# Side-chain swaps in a nanobody against a Paenibacillus DUF2383 protein

The target was a DUF2383 domain-containing protein from Paenibacillus, or possibly one domain of it: MLVFMKANLEKYILFLHELKLESKDSRVRSRFKKVLVEHYQQFQEEMHELKEQHMLKNEDGSFVMRNRAMVPRDVHKLQHELQELLEEKVLIEATGERLPTLQGINQILQQCTLQLEGETADVYDELCEQFEQYTE

The starting binder was a nanobody (VHH): QWQLVESGGGLVQAGGSLRLSCTASGFPIEHFIMGWYRQTAGNEREWVAFITTGGSTKYADSVKGRFTISRDNAKNTVYLQMNSLKPEDTAVYYCAAYPPAINYMSWGQGTPVTVSS

Predicted complex (target, then binder):
């Protein structure tokens, strides 16, 4: 079972998106990336709802802006709810039909030849830790 | 409560270097895009640089090649290395944190930088 924080989904999607892969592996990457994108879209909807609940609006319905950022009604309440949402996790089960895709991602990660540093290396390490159990 | 505290500002001669630090408390910066802005009297804050949660960086044209943003999530700190400083870089520098997908920023109190000719 894969466990991702919702706040981390975008960086995993971007990492997978940028991999240069042969056609068979590219289709496997795209199949799994679609699963992450679906969860990320749900997260974006949750963020939109939080924004609508907490941010001040002008009479015309636009958001009040100060120093190029939205202004919350109650900073502490926003910060608490935002932190809870950012810490929420997504569980992705290795069901029978999905298992081959997860095994394919593990193989792609093990065969990765990228030179990695900094945060991108951390993203790669995190993905490897999630997928290493899905050997054939 | 969330706080951002900038440090490392000061007086420096043109051509010199400074390293700014911004340490967060009350939240882990790991999930936030971190940025630097600067402000001169009577003007709006000007964007300088940001660094994504995945480590990608972007810079304003006026500082490209001279400034480097970096982050150390374990220390909950973001840095701005400023080299080849010019008098036009004189400003109060602010650290900012915002989550992806929402344009809300938490701001620090600022650190003044003065570059003398």
């Amino acid at each position: 079972m894969l466990v991702f924080m919702k706040a981390n989904l975008e960086k995993y999607i971007l990492f997978l998106h940028e991999l240069k892969l042969e056609s068979k592996d590219s289709r496997v990457r795209s199949r799994f990336k679609k699963v992450l994108v679906e969860h990320y879209q749900q997260f974006q909807e949750e963020m939109h709802e939080l924004k609508e609940q907490h941010m001040l609006k002008n009479e015309d319905g636009s958001f009040v802006m100060r120093n190029r950022a939205m202004v919350p009604r109650d900073v502490h309440k926003l910060q608490h709810e935002l932190q809870e949402l950012l810490e929420e996790k997504v569980l992705i089960e290795a069901t029978g039909e999905r298992l081959p895709t997860l095994q394919g991602i593990n193989q792609i990660l093990q065969q990765c030849t990228l030179q990695l540093e900094g945060e991108t290396a951390d993203v790669y390490d995190e993905l490897c830790e999630q997928f290493e159990q899905y050997t054939e | 409560q969330w706080q951002l505290v900038e440090s490392g500002g000061g007086l420096v001669q043109a051509g010199g270097s400074l390293r700014l630090s911004c340490t967060a408390s009350g939240f882990p910066i790991e999930h936030f895009i971190m940025g630097w802005y600067r402000q001169t009297a009577g003007n709006e804050r000007e964007w300088v640089a940001f660094i994504t949660t995945g480590g990608s960086t972007k810079y304003a044209d006026s500082v490209k090649g001279r400034f480097t943003i970096s982050r150390d999530n374990a220390k909950n700190t973001v840095y701005l290395q400023m080299n080849s400083l010019k008098p036009e870089d004189t400003a109060v520098y602010y650290c900012a944190a915002y989550p992806p997908a929402i344009n809300y920023m938490s701001w620090g109190q600022g650190t003044p930088v003065t570059v003398s000719s």

The site comprised helical target residues, including M47, K51, L78, Q79, L82 and L86, and loop residues, including M55, N67 to M70 and P72. The nanobody met it mainly through CDR3, supported by CDR1 and framework residues W2, R45 and W107. Numbering is sequential along each chain and follows no antibody scheme.

All structures were computed, and every binding outcome was inferred from them without measurement. Each variant was made from, and compared with, the best design so far, called the template.

## 1. H31Y and N103L

In CDR1, H31 lay against target M5 and A7, while N103 in CDR3 hydrogen-bonded to the target backbone at R68 and M70. Together, the swaps were predicted to impair binding severely. The variant had no reliable placement, so its contacts were unknown and neither swap could be singled out.

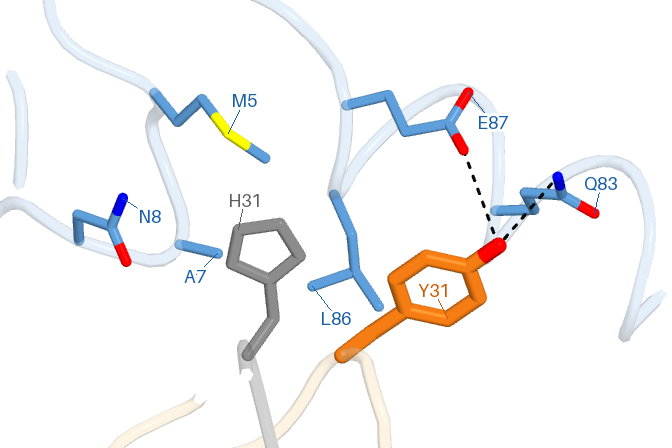
H31Y near target M5, A7 and L86, with the old side chain gray, the new one orange and target residues blue. Each close-up shows one of several predicted models, with close polar atoms joined by dashes; the text counts only contacts that most of the models share.

## 2. F32L and P100L

Binder F32 rested on target L86, and P100 in CDR3 grazed target M47. This pair was predicted to diminish binding greatly, and no dependable complex emerged. Losing either an aromatic surface or proline's restraint on the loop could have been responsible.

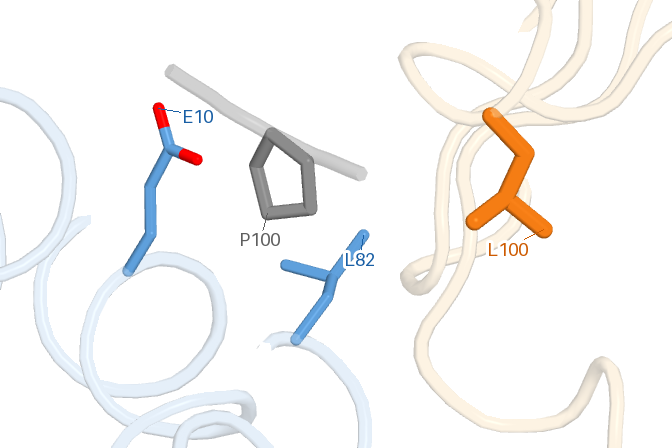
P100L overlaid on the template's pose, with target E10 and L82.

## 3. N103Y

Binder N103 bonded to the backbone of target R68 and shared a main-chain hydrogen bond with target M70. Tyrosine alone was predicted to impair binding sharply. Its contacts could not be established, but a bulky ring may fit poorly where two backbones approach so closely.

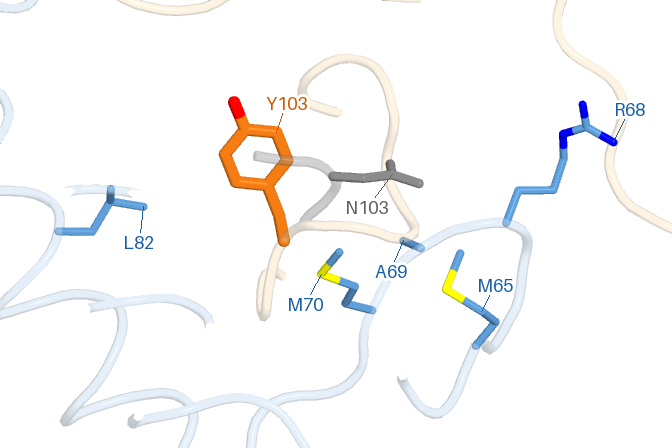
N103Y overlaid on the template's pose, with target R68, A69 and M70.

## 4. H31F and M105L

Binder H31 contacted target M5 and A7, and M105 in CDR3 leaned on target A69. The swaps were predicted to diminish binding substantially, leaving the nanobody's position uncertain. Both new side chains were hydrophobic, which suggested that nonpolar character alone was insufficient at these contacts.

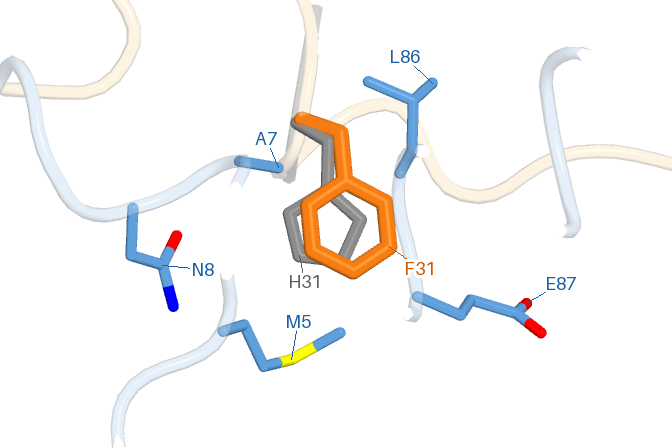
H31F overlaid on the template's pose, with target M5, A7 and N8.

## 5. G54Y and Y104M

In CDR2, G54 brushed target E119. Binder Y104 nestled against target M55, P72 and L78 and hydrogen-bonded to target Q79. Replacing both was predicted to impair binding. No trustworthy arrangement resulted; methionine lacks tyrosine's ring and hydroxyl, although added bulk at binder position 54 may also have mattered.

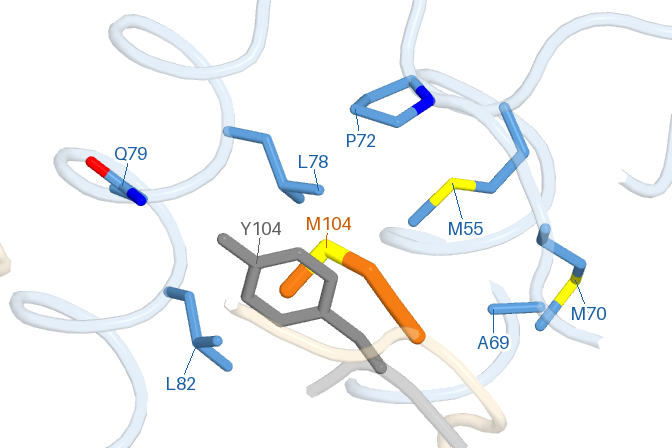
Y104M among target M55, P72, L78 and Q79.

## 6. E30S

E30 in CDR1 made only marginal contact with target N8. Serine was predicted to improve binding, and this variant became the template. S30 had no persistent target contact, but binder A101 now rested against target M47. The benefit may have been indirect, with removal of a peripheral negative charge letting the loops settle differently.

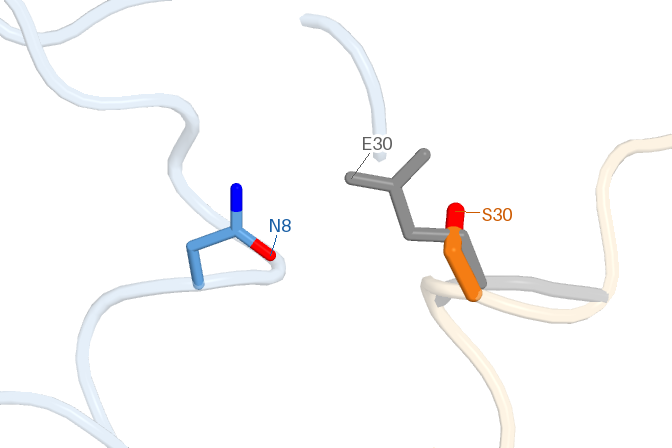
E30S beside target N8.

## 7. P100R

In the new template, binder P100 sat against target L86. Arginine was predicted to diminish binding drastically, and the complex could not be modelled with confidence. As in variant 2, removing proline may have loosened a CDR3 shape that suited the site.

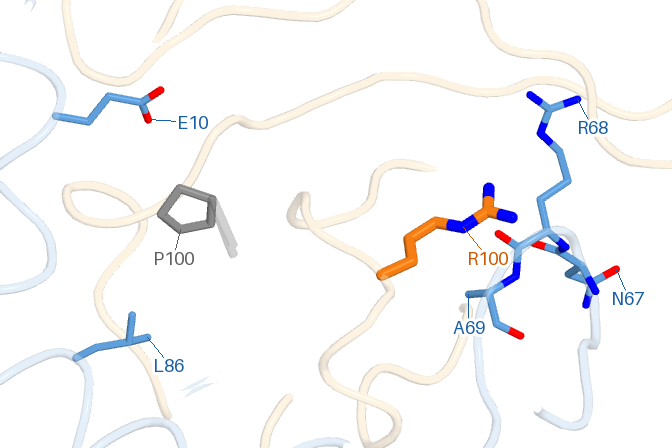
P100R overlaid on the template's pose, with target E10, R68 and L86.

## 8. G54N and I102Y

Binder G54 skimmed target E119 and T120, while I102 in CDR3 fitted against target M47, K51 and L82. The combination was predicted to impair binding heavily. New contacts were unresolved. Tyrosine may have been too large for the space isoleucine filled, though its effect was not isolated.

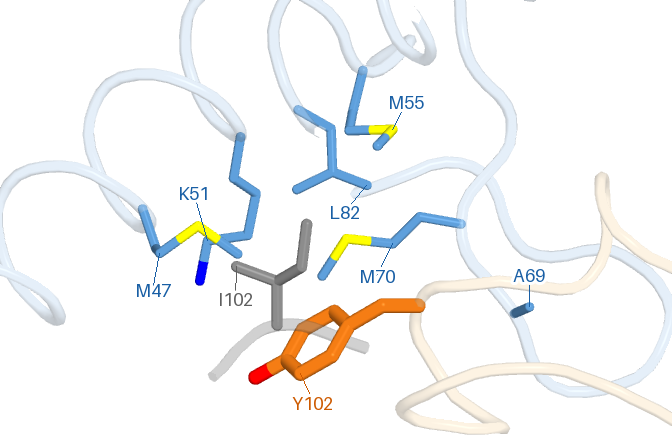
I102Y overlaid on the template's pose, with target M47, K51 and L82.

## 9. G26T and G54E

Binder G26 lightly touched target Q83, as binder G54 did target E119 and T120. Predicted binding was essentially unchanged, and the template was kept. T26 still only grazed target Q83, and E54 target E119, suggesting that these peripheral positions had room for the side chains but gained little from them.

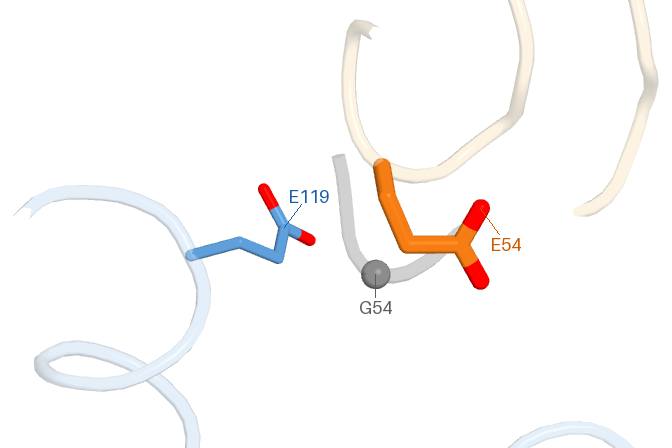
G54E beside target E119.

## 10. F27Q and T53D

F27 in CDR1 had a glancing contact with target Q83, and T53 in CDR2 with target K11 and E119. These swaps were predicted to diminish binding severely, with no credible bound arrangement. Such faint original contacts did not explain the loss; F27 may instead have supported the fold of its own loop.

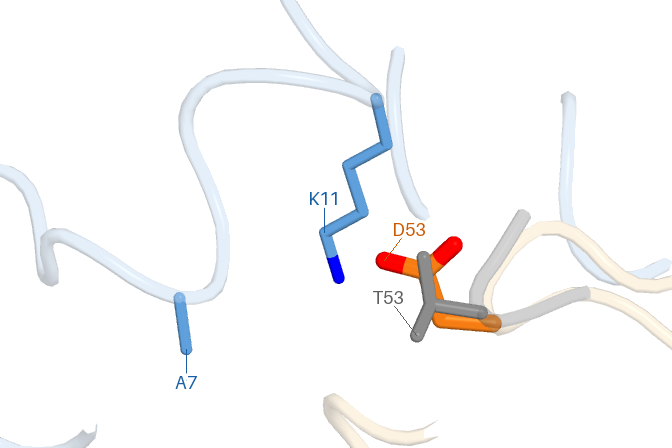
T53D overlaid on the template's pose, with target A7 and K11.

## 11. Y104G

Binder Y104 covered target M55, P72 and L78 while hydrogen-bonding to target Q79. Removing its side chain was predicted to impair binding greatly, and the nanobody could no longer be placed reliably. This single swap supported the inference that tyrosine anchored CDR3 by combining nonpolar packing with a polar bond.

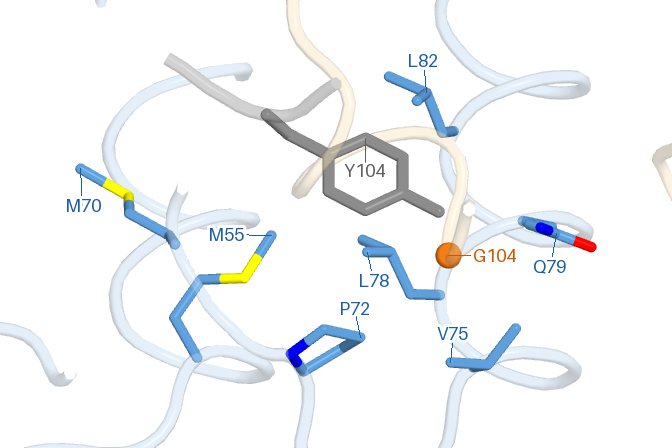
Y104G overlaid on the template's pose, with target M55, P72, L78 and Q79.

## 12. T53W and N103M

Binder T53 just reached target K11 and E119, and binder N103 retained its main-chain bond to target M70. The pair was predicted to diminish binding. No contacts could be assigned afterwards. Methionine can form the same main-chain bond, so altered loop geometry or the bulk of tryptophan were possible causes.

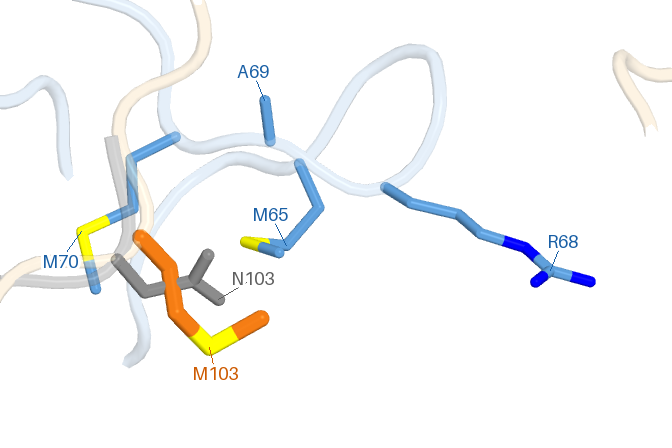
N103M near target M65, R68, A69 and M70.

## 13. M105N

Binder M105 lay on target A69. Asparagine here was predicted to impair binding sharply and gave no well-defined complex. The shorter, polar side chain probably surrendered methionine's packing without reaching another partner.

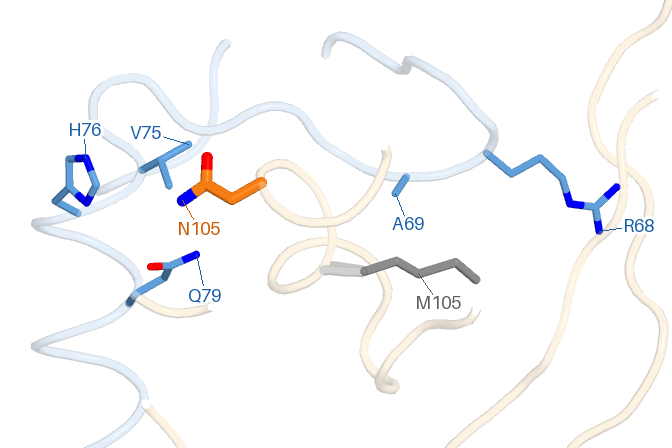
M105N overlaid on the template's pose, with target R68, A69 and V75.

## 14. I102L

Binder I102 contacted target M47, K51 and L82. Leucine was predicted to leave binding about the same, so the template stood. L102 met the same residues, implying that this position accepted another aliphatic side chain of equal size despite different branching.

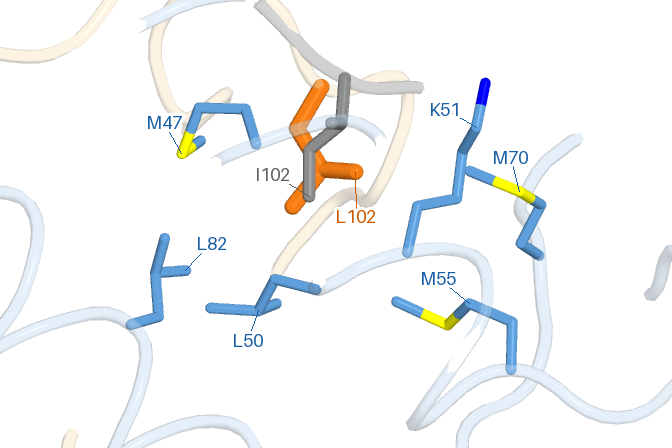
I102L among target M47, K51, M55 and L82.

## 15. M105W

Tryptophan replaced binder M105, the residue resting on target A69. The swap was predicted to diminish binding greatly. Although the new contacts remained uncertain, a broad, rigid ring may have been unable to follow the target loop as a flexible chain could.

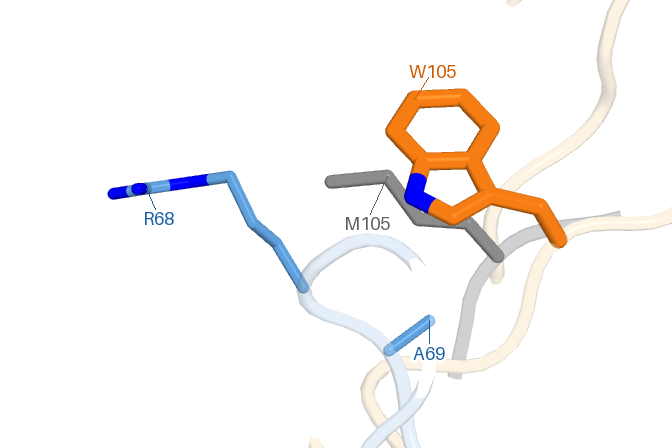
M105W beside target R68 and A69.

## 16. H31F and M105L

These swaps recurred on the template carrying E30S, where binder H31 touched target A7 and binder M105 touched target A69. They were predicted to impair binding, though by less than in their earlier comparison. The placement was again unreliable. Loss of histidine's polarity or leucine's shorter reach could each have contributed.

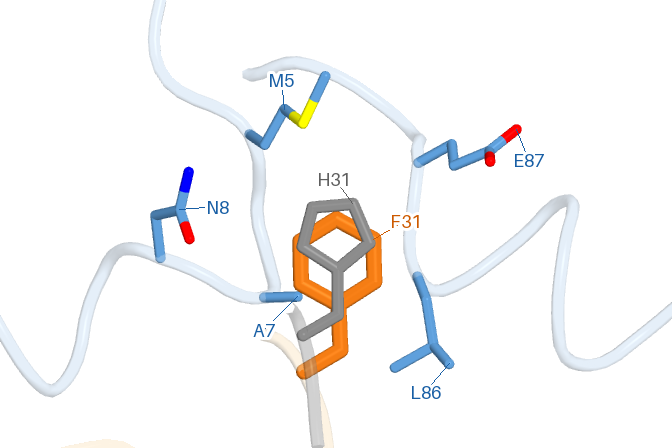
H31F near target M5, A7 and L86.

## 17. P99Q and M105R

In CDR3, P99 lay against target L82 and M105 against target A69. Together, the swaps were predicted to boost binding strongly, and both entered the template. Q99 contacted target M47 as well as L82, while R105 hydrogen-bonded to the backbone of target N67 and R68. Binder F32 also gained contact with target L82, and binder I102 with target M55 and L78.

Arginine's long, flexible chain ends in hydrogen-bond donors suited to a loop's exposed carbonyls, and glutamine may have let CDR3 sit closer to the helices. Neither swap was tried alone, so the gain belonged to the pair.

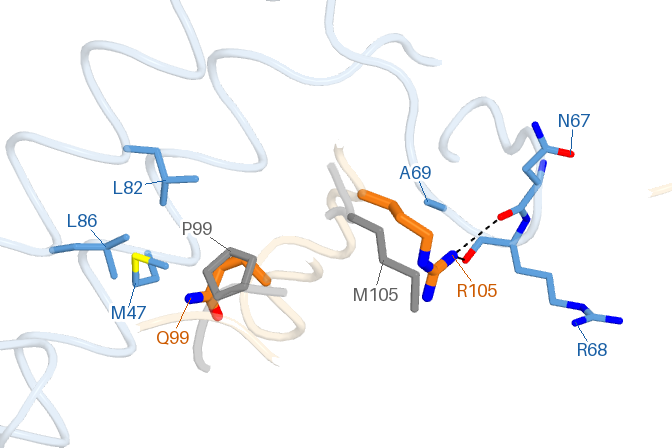
P99Q and M105R with target M47, N67, R68 and L82.

## The final design and what the target favored

The best design carried E30S, P99Q and M105R: QWQLVESGGGLVQAGGSLRLSCTASGFPISHFIMGWYRQTAGNEREWVAFITTGGSTKYADSVKGRFTISRDNAKNTVYLQMNSLKPEDTAVYYCAAYQPAINYRSWGQGTPVTVSS

These swaps were predicted to improve binding greatly over the start, although the modelled interface was only moderately confident.

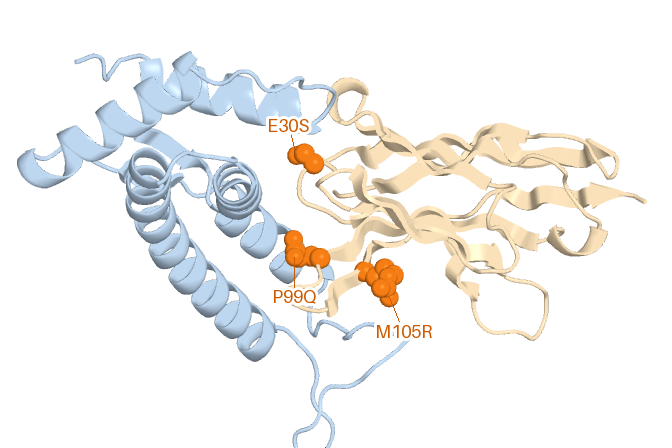
The final complex, with the target pale blue, the binder pale orange and side chains that differ from the start as orange spheres.

The predictions favored a CDR3 that covered the target's hydrophobic helical surface while hydrogen-bonding to the neighboring loop. On the helical side, this meant isoleucine or leucine at binder position 102 and tyrosine at 104, supported by Q99 and A101 against target M47. On the loop side, it meant N103, bonded main chain to main chain with target M70, and a long, flexible residue at 105, preferably arginine accompanied by Q99. Binder W2, H31, F32 and W107 supplied the surrounding aromatic contacts, and serine was preferred to glutamate at position 30.

The predictions disfavored arginine in place of binder P100, tyrosine at 103, glycine at 104, and asparagine or tryptophan at 105. Evidence against the swaps at 27, 31, 32 and 53, and against tyrosine at 102, was less direct because it came only from pairs. At the rim, threonine at 26 and glutamate at 54 were tolerated together, without predicted benefit.